The target is a minor tail protein, or possibly one domain of it, and the binder is a nanobody (VHH) of 118 residues.

Target sequence: MTTEIGQKIITKIREIAAEKPDFVYQPPVNDYADHCVYVHGGQPSCIVGQALWKLGIIGPSLEVDRTRIDDTEPGSGRGLESSPNRAGSRGLLRYLGLEVSPEEDDWIRAVQQNQDCEHSWADSVKRADSTGDEDA

Starting nanobody: QVQLQESGGGLVQAGGSLRLSCTTSGFTSSITAVSWFRQAPGEEREFVGRILSIFGITRYADSVKGRFTISRDNAKNTFYLQMNSLKTEDTAVYYCAADDQERAAYYWGQGTQVTVSS

Computed backbone of the complex, before any changes:
Amino acid sequence: MTTEIGQKIITKIREIAAEKPDFVYQPPVNDYADHCVYVHGGQPSCIVGQALWKLGIIGPSLEVDRTRIDDTEPGSGRGLESSPNRAGSRGLLRYLGLEVSPEEDDWIRAVQQNQDCEHSWADSVKRADSTGDEDA
Amino acid sequence: QVQLQESGGGLVQAGGSLRLSCTTSGFTSSITAVSWFRQAPGEEREFVGRILSIFGITRYADSVKGRFTISRDNAKNTFYLQMNSLKTEDTAVYYCAADDQERAAYYWGQGTQVTVSS
Repeated sequence: MTTEIGQKIITKIREIAAEKPDFVYQPPVNDYADHCVYVHGGQPSCIVGQALWKLGIIGPSLEVDRTRIDDTEPGSGRGLESSPNRAGSRGLLRYLGLEVSPEEDDWIRAVQQNQDCEHSWADSVKRADSTGDEDA
Repeated sequence: QVQLQESGGGLVQAGGSLRLSCTTSGFTSSITAVSWFRQAPGEEREFVGRILSIFGITRYADSVKGRFTISRDNAKNTFYLQMNSLKTEDTAVYYCAADDQERAAYYWGQGTQVTVSS
């Protein structure tokens, strides 16, 4: 199942990973929360932030948005509220009013999780492609 | 240099309608979103709603959902906030704000007063 916006986000993530395949993301803030920052210092930061920024979906206001959003995701271990700039990708996309398919949501979240576990951007994408491909 | 100017505020009876305008000037191709906020005296600014440039996607605060609608007129470089079924608690100064990726800046208008009388 695909959606127009979900495929645009996924395609942009792949393009960014291809442009900097060996890059290992380091969060610009050290609060030991082990999560992505989408916008920092008025600029896009993590790979999902880079993609949403390049698509014109987020901008500098995300960094200062103090809205408390539901950041609970199935299987994420998150039963909490976050700011949009610090939320998991599912919480952020819902907050933005973007509807993607469950498969697209899972893929984007997997890339973010792989990046946050210090995989290179290329490996983060490669691993996300593998999670839906279970061999017998 | 993005400049924002709100207009269309005024006094309106409860249950009435009002349309606010946010006219953008300067170089606007890098604006990705326009948001509306409101602030009553002594309160913090409250998010009202946002329109994204991509597909015109909108989001609203729960307190205004179903009553307020944001739209854009690209030909006029103008964003609108249509406010229907107004309540006295909607009384506030309304601000528009724009994300400008090219300038890495978040621009605010000067505000327009909306007063809803019962």

The site on the target combines helical residues, including Ile5, Lys8, Trp53, Pro60, Ser61 and Tyr95, with loop residues such as Gln43, Gly56 to Gly59, and Leu98. Numbering is sequential along each chain and follows no antibody scheme. Every structure and shift in binding here comes from a computer model that scores predicted interfaces, so nothing is measured.

In the starting nanobody, CDR2 meets target Tyr95 and a largely hydrophobic surface around Ile5, Ile57 and Leu98. CDR3 lies against target Trp53 and Ile58 to Ser61, while CDR1 touches Gly56. Each variant is made from and compared with the reference, the best design so far. Changes always refer to the binder.

The first variant combines Asp99Gly and Asp100Pro in CDR3, and predicted binding is reduced. In the reference, Asp99 rests against target Gly59, Pro60 and Ser61, hydrogen-bonding to the serine's backbone and side chain, while Asp100 only grazes Pro60. The variant cannot be placed reliably, so lost hydrogen bonds and an altered loop shape are both just plausible causes.

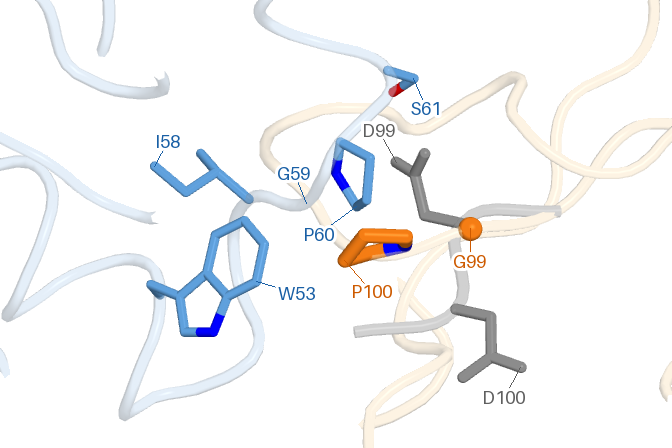
Asp99Gly and Asp100Pro are overlaid on the reference pose near target Gly59, Pro60 and Ser61, with old side chains gray, new ones orange and target residues blue. Here and below, any dashes link polar atoms that lie close in one sampled model; the description keeps to bonds found in a majority of the models.

With Arg50Lys in CDR2 and Asp99Tyr, the nanobody is less likely to bind, by the model. Arg50 ordinarily hydrogen-bonds to target Tyr95. Lysine keeps the charge but has less reach, and tyrosine puts a large ring where a small carboxylate meets target Ser61. Either could matter, but no dependable pose emerges.

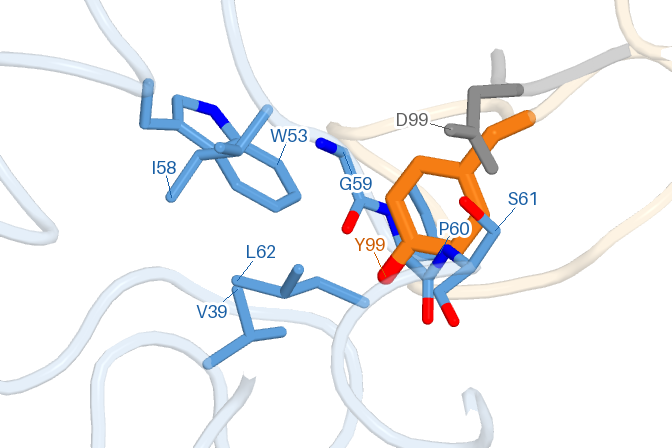
Asp99Tyr is laid onto the reference pose beside target Trp53 and Ile58 to Leu62.

Ile57His in CDR2 together with Asp99Leu is inferior by the score. Binder Ile57 normally sits against target Leu98, a contact that the more polar histidine may suit less well. Leucine resembles aspartate in shape, but its side chain cannot hydrogen-bond. The new contacts are uncertain.

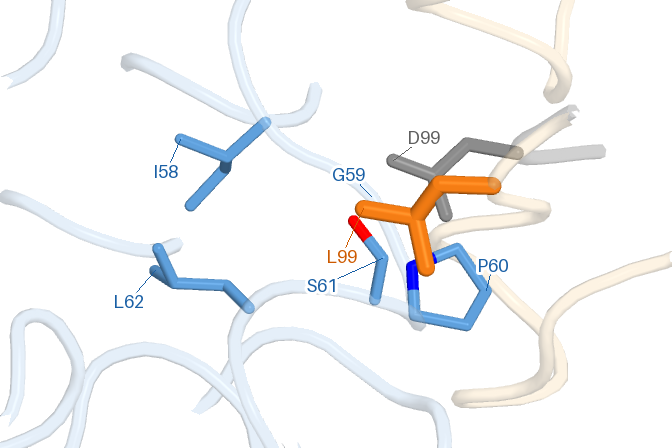
Asp99Leu is superimposed on the reference pose next to target Ile58 to Leu62.

Pairing Asp99Ser with Ala105Tyr in CDR3 reduces predicted binding. Serine is polar but lacks the reach and charge that aspartate brings to target Ser61. Ala105 only brushes target Pro60, and without a trustworthy pose it is unclear whether a ring fits there.

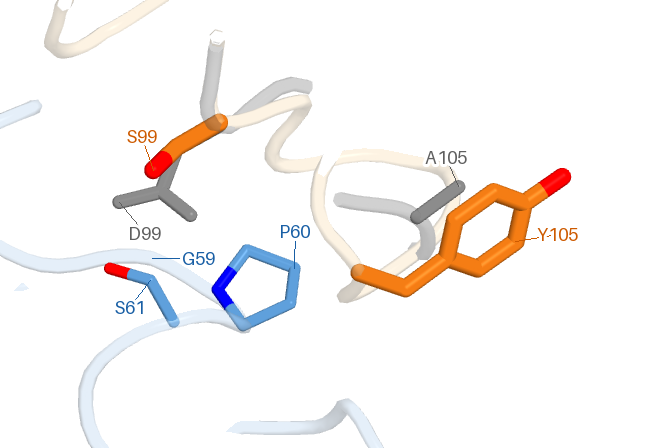
Asp99Ser and Ala105Tyr appear on the reference pose with target Gly59, Pro60 and Ser61.

A variant carrying Ile57Gln and Tyr106Asp is less likely to bind, by the model. In the reference, binder Ile57 contacts target Leu98, and Tyr106 of CDR3 covers target Ser61. Both changes remove nonpolar surface, which may loosen the packing, though the model settles on no clear arrangement.

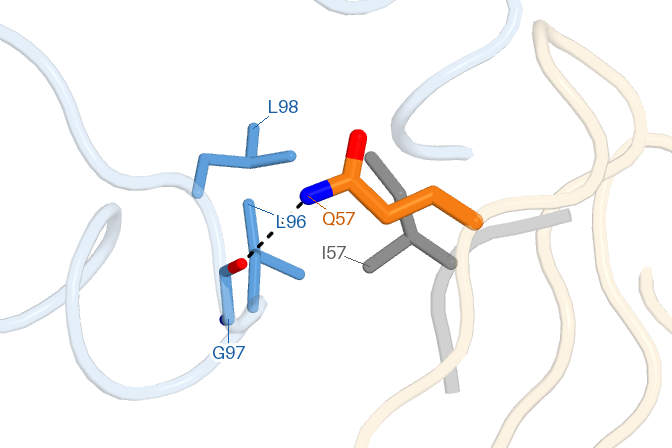
Ile57Gln is shown with target Leu96, Gly97 and Leu98.

When Thr32Tyr in CDR1 accompanies Ile57Gln, predicted binding is reduced. Thr32 lies against target Gly56, where a close approach to the backbone may leave little room for tyrosine. The pose is unresolved, and the glutamine could equally be responsible. The starting design remains the reference.

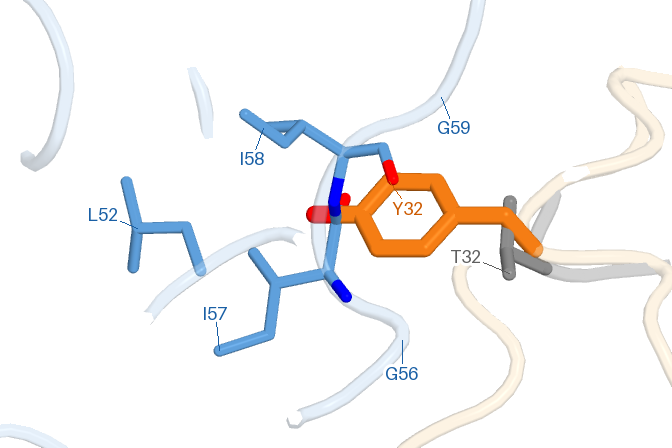
Thr32Tyr is overlaid on the reference pose near target Leu52 and Gly56 to Gly59.

Leu52Ile in CDR2 and Ala104Gly in CDR3 greatly improve predicted binding. Leu52 only skims target Ile57, Leu96 and Leu98, whereas Ile52 packs against target Ile57. Binder Phe55, already against target Ile5 and Lys8, gains contact with target Leu55 and Ile57, while binder Ile54 leaves the latter. Gly104, like the alanine, hardly meets the target. Moving the branch of side chain 52 nearer the backbone may let this hydrophobic cluster fit better, although neither change is tested alone. This variant becomes the reference.

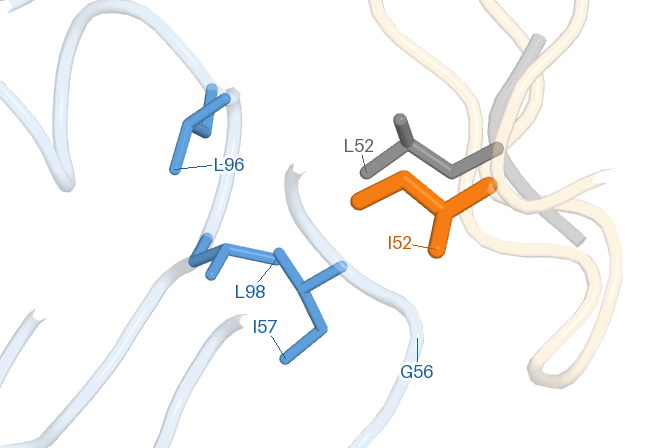
Leu52Ile is shown among target Gly56, Ile57, Leu96 and Leu98.

Ile52Phe with Ile57Met is far inferior by the score. In the reference, Ile52 meets target Ile57, and binder Ile57 spans target Ile5 and Leu98. Both replacements are hydrophobic, yet the model finds no convincing placement, which suggests that shape matters on this surface too.

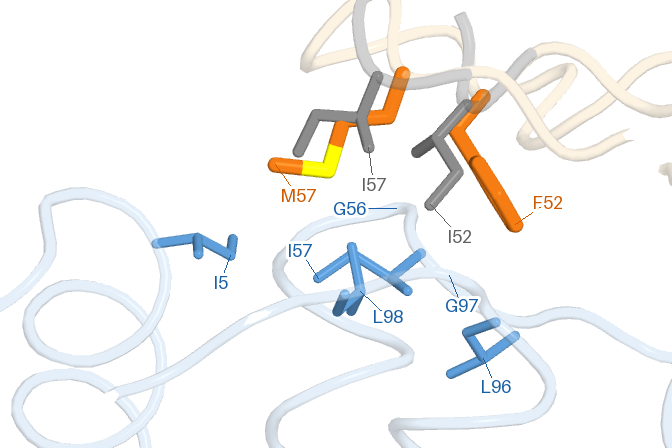
Ile52Phe and Ile57Met are drawn with target Ile5, Ile57 and Leu98.

Combining Ile54Glu in CDR2 with Gly104Tyr makes the nanobody more likely to bind, by the model. Tyr104 packs against target Gln43 and Trp53, where glycine has no side chain to offer. Position 54 only grazes target Leu55 before and after. Elsewhere, framework Phe47 reaches target Tyr95, binder Ile57 reaches target Gly97, and Arg50 takes over from binder Arg59 in bonding to the Tyr95 backbone. The gain may reflect the new ring or a more polar residue at the interface edge. Both changes enter the reference.

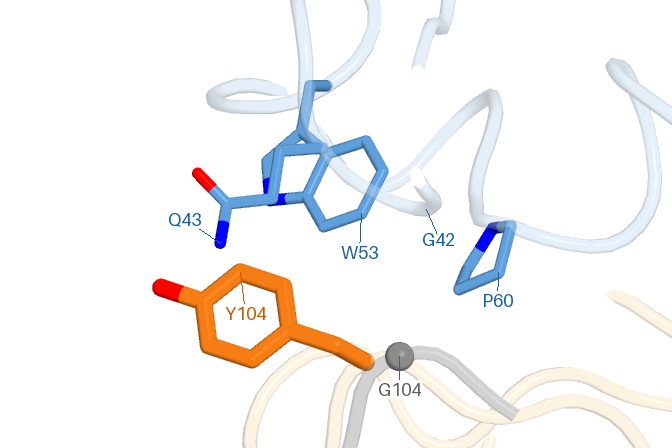
Gly104Tyr is shown beside target Gly42, Gln43, Trp53 and Pro60.

With Phe55Gly and Asp99Ser, predicted binding is sharply reduced. Glycine removes a ring that covers target Ile5, Lys8, Leu55 and Ile57, and serine replaces the residue bonding to target Gly59 and Ser61. The variant has no reliable pose, but both CDR2 and CDR3 probably lose support.

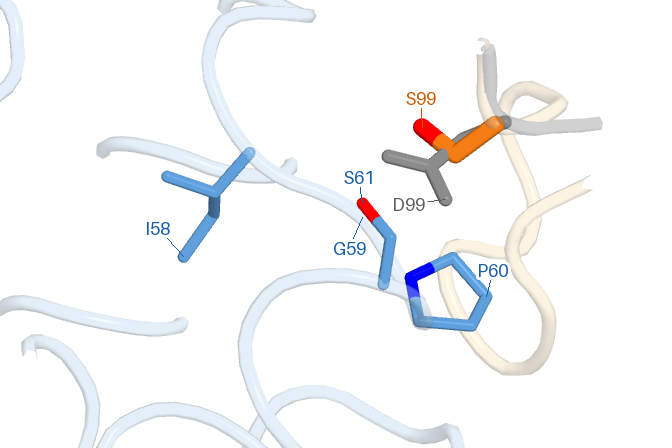
Asp99Ser is laid onto the reference pose by target Ile58 to Ser61.

Arg50Asn and Arg59Tyr, both in CDR2, leave the nanobody much less likely to bind, by the model. Arg50 packs against and hydrogen-bonds to target Tyr95, while Arg59 lies along target Tyr95 to Gly97 and bonds to the Arg94 backbone. Arginine offers a long flexible stem tipped with hydrogen-bond donors, which neither replacement is likely to mimic. Their own contacts cannot be assigned.

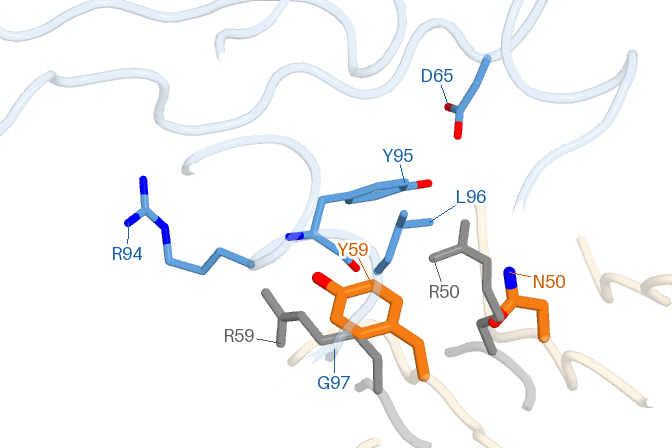
Arg50Asn and Arg59Tyr are shown with target Asp65 and Arg94 to Gly97.

The variant with Arg50Met and Gln101Phe is far inferior by the score. Met50 makes no stable contact, giving up the arginine's hold on target Tyr95. In CDR3, Gln101 hydrogen-bonds to the backbone of target Trp53 and Ile58. Phe101 packs more widely, against Trp53, Gly56, Ile58 and Gly59, but cannot make those bonds. Added packing apparently fails to offset the losses at the two positions.

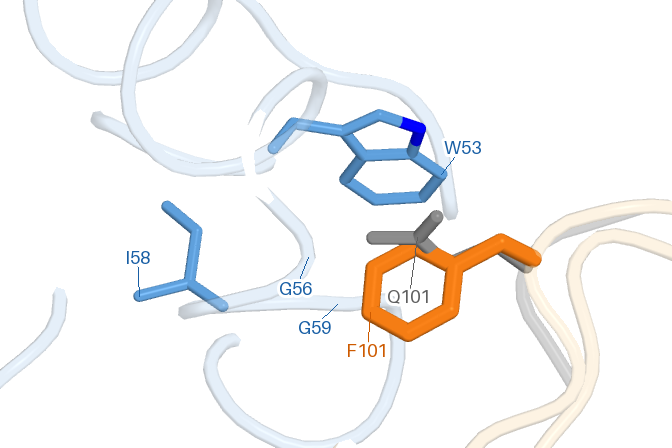
Gln101Phe is drawn with target Trp53, Gly56, Ile58 and Gly59.

Ile57Met plus Gln101Leu reduces predicted binding. Met57 keeps target Ile5 but loses Gly97 and Leu98. Leu101 touches target Trp53 and Gly56 without the amide's backbone bonds. Covering backbone polar groups without giving them partners can be costly, although the methionine may share the blame.

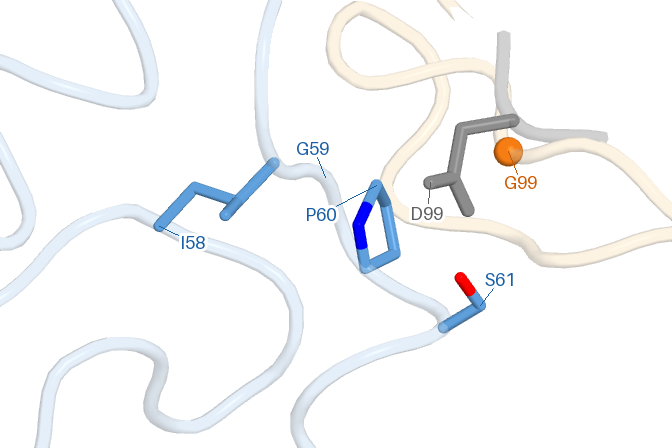
Asp99Gly, from the variant described next, is overlaid on the reference pose near target Ile58 to Ser61.

Phe55Ile with Asp99Gly, tried just before that pair on the same reference, greatly reduces predicted binding. Isoleucine offers less surface than the ring spanning target Ile5, Lys8, Leu55 and Ile57, and glycine has no side chain to bond with target Ser61. The pose is too uncertain to separate these effects.

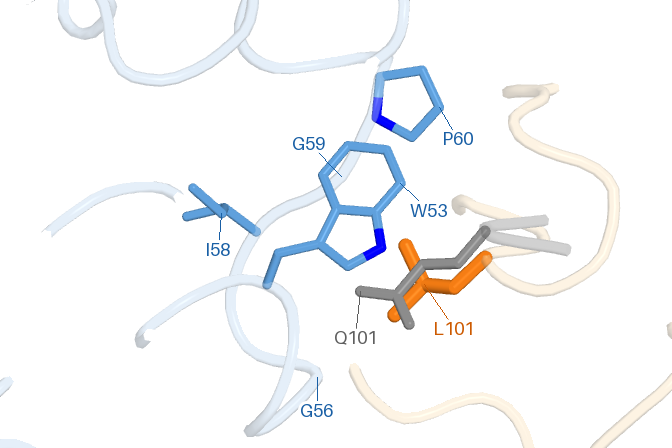
Gln101Leu, from the variant with Ile57Met, is shown near target Trp53, Gly56 and Ile58.

Ser53Ile in CDR2 together with Gln101Asn is superior by the score. Asn101 keeps the glutamine's packing on target Trp53 and its bonds to the Trp53 and Ile58 backbone. Binder position 53 has no lasting target contact in either form. Thr32 and Asp99 actually lose backbone bonds to target Gly56 and Gly59, respectively, so the contacts do not explain the gain. Both changes are carried into the reference.

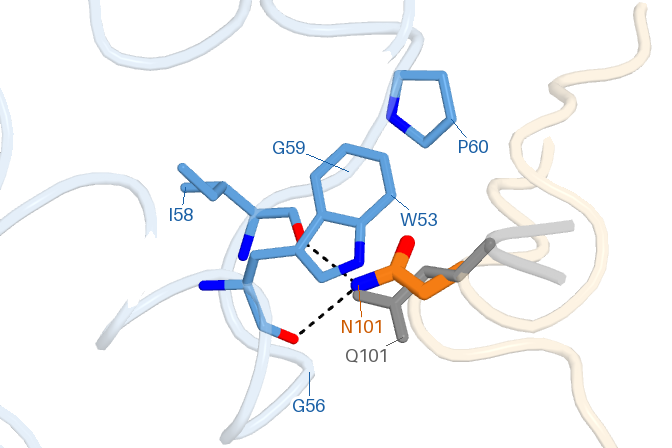
Gln101Asn is shown with target Trp53, Gly56 and Ile58 to Pro60.

After Thr32Leu and Ile52Met, the nanobody is much less likely to bind, by the model. Leu32 still meets target Gly56, Met52 keeps target Ile57 and adds Leu98, and Asp99 regains its bond to target Gly59. These contacts give no reason for the drop. Both old residues branch next to the backbone and may help hold their loops in shape.

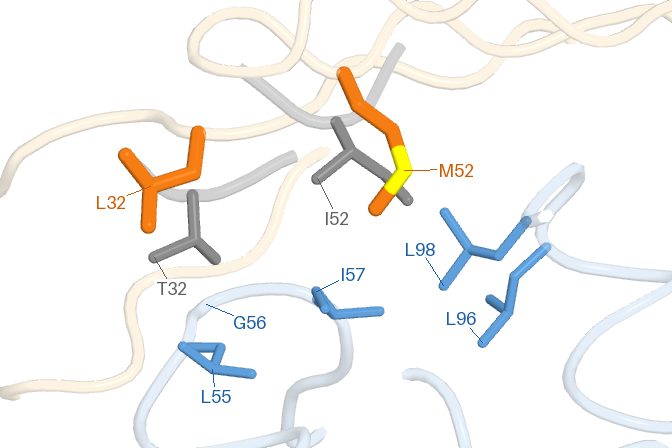
Thr32Leu and Ile52Met appear beside target Gly56, Ile57 and Leu98.

Glu54Ser with Tyr104Gly leaves predicted binding essentially unchanged. Ser54 gains a hydrogen bond to the backbone of target Leu55, while Gly104 retains only glancing contact with target Gln43 and Trp53. Binder Phe47 also loses target Thr67 and Tyr95, and Arg50 loses its bond to Tyr95. The new bond may compensate, or the tyrosine may contribute less than its packing suggests. The reference keeps Glu54 and Tyr104.

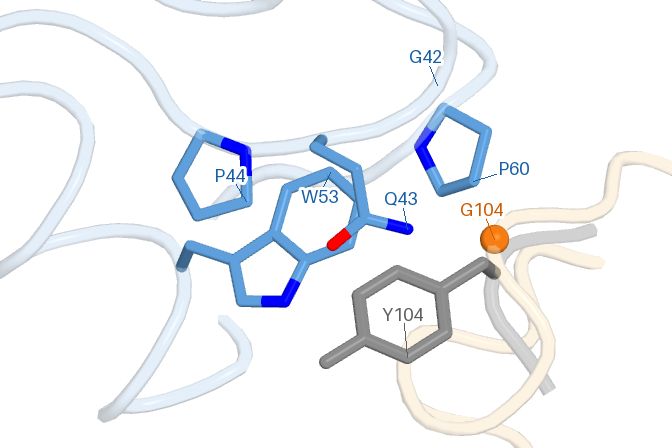
Tyr104Gly is drawn with target Gly42 to Pro44, Trp53 and Pro60.

With Arg50Ile and Arg59Tyr, predicted binding is greatly reduced. In this reference, Arg50 forms a salt bridge with target Asp65, and both arginines engage target Tyr95. In the variant the nanobody shifts, putting Ile50 against target Ser61 and Val64 and Tyr59 against target Arg66. Binder Thr32 and Phe47 lose their packing, suggesting that one or both arginines help orient the whole binder.

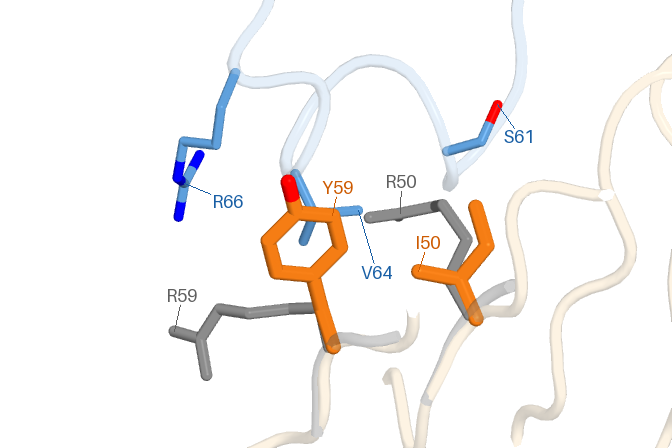
Arg50Ile and Arg59Tyr are shown near target Ser61, Val64 and Arg66, with the old binder laid onto the new pose.

The best design overall is the reference established by Ser53Ile and Gln101Asn. It differs from the start by Leu52Ile, Ser53Ile, Ile54Glu, Gln101Asn and Ala104Tyr. Its predicted binding is greatly improved, and its interface is modelled with confidence.

Final nanobody: QVQLQESGGGLVQAGGSLRLSCTTSGFTSSITAVSWFRQAPGEEREFVGRIIIEFGITRYADSVKGRFTISRDNAKNTFYLQMNSLKTEDTAVYYCAADDNERYAYYWGQGTQVTVSS

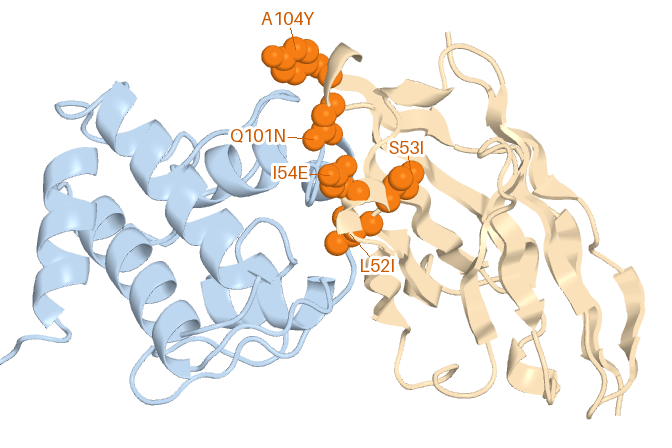
The final complex shows the target in pale blue and the binder in pale orange, with side chains that differ from the start as orange spheres.

The predictions favor a binder that combines well-fitted hydrophobic packing with hydrogen bonds to the target's exposed backbone. Because every variant pairs two changes, the preferences at single positions are inferences.

In CDR2, they favor arginines at 50 and 59 around target Tyr95, supported by framework Phe47, and Ile52, Phe55 and Ile57 against the target's Ile5, Ile57 and Leu98 surface. In CDR3, they favor aspartate at 99 facing target Ser61, an amide at 101 for the backbone of target Trp53 and Ile58, and tyrosine at 106 over target Pro60, Ser61 and Val64. A compact threonine at binder position 32 suits target Gly56. There is more freedom at 54 and 104, where glutamate with tyrosine and serine with glycine fare about equally.

The predictions argue against replacing Asp99 or the arginines, trading the amide at 101 for a hydrophobic group, shrinking Phe55, or putting longer, bulkier or more polar side chains at binder positions 32, 52 and 57. Extra contact alone does not ensure better predicted binding at this site.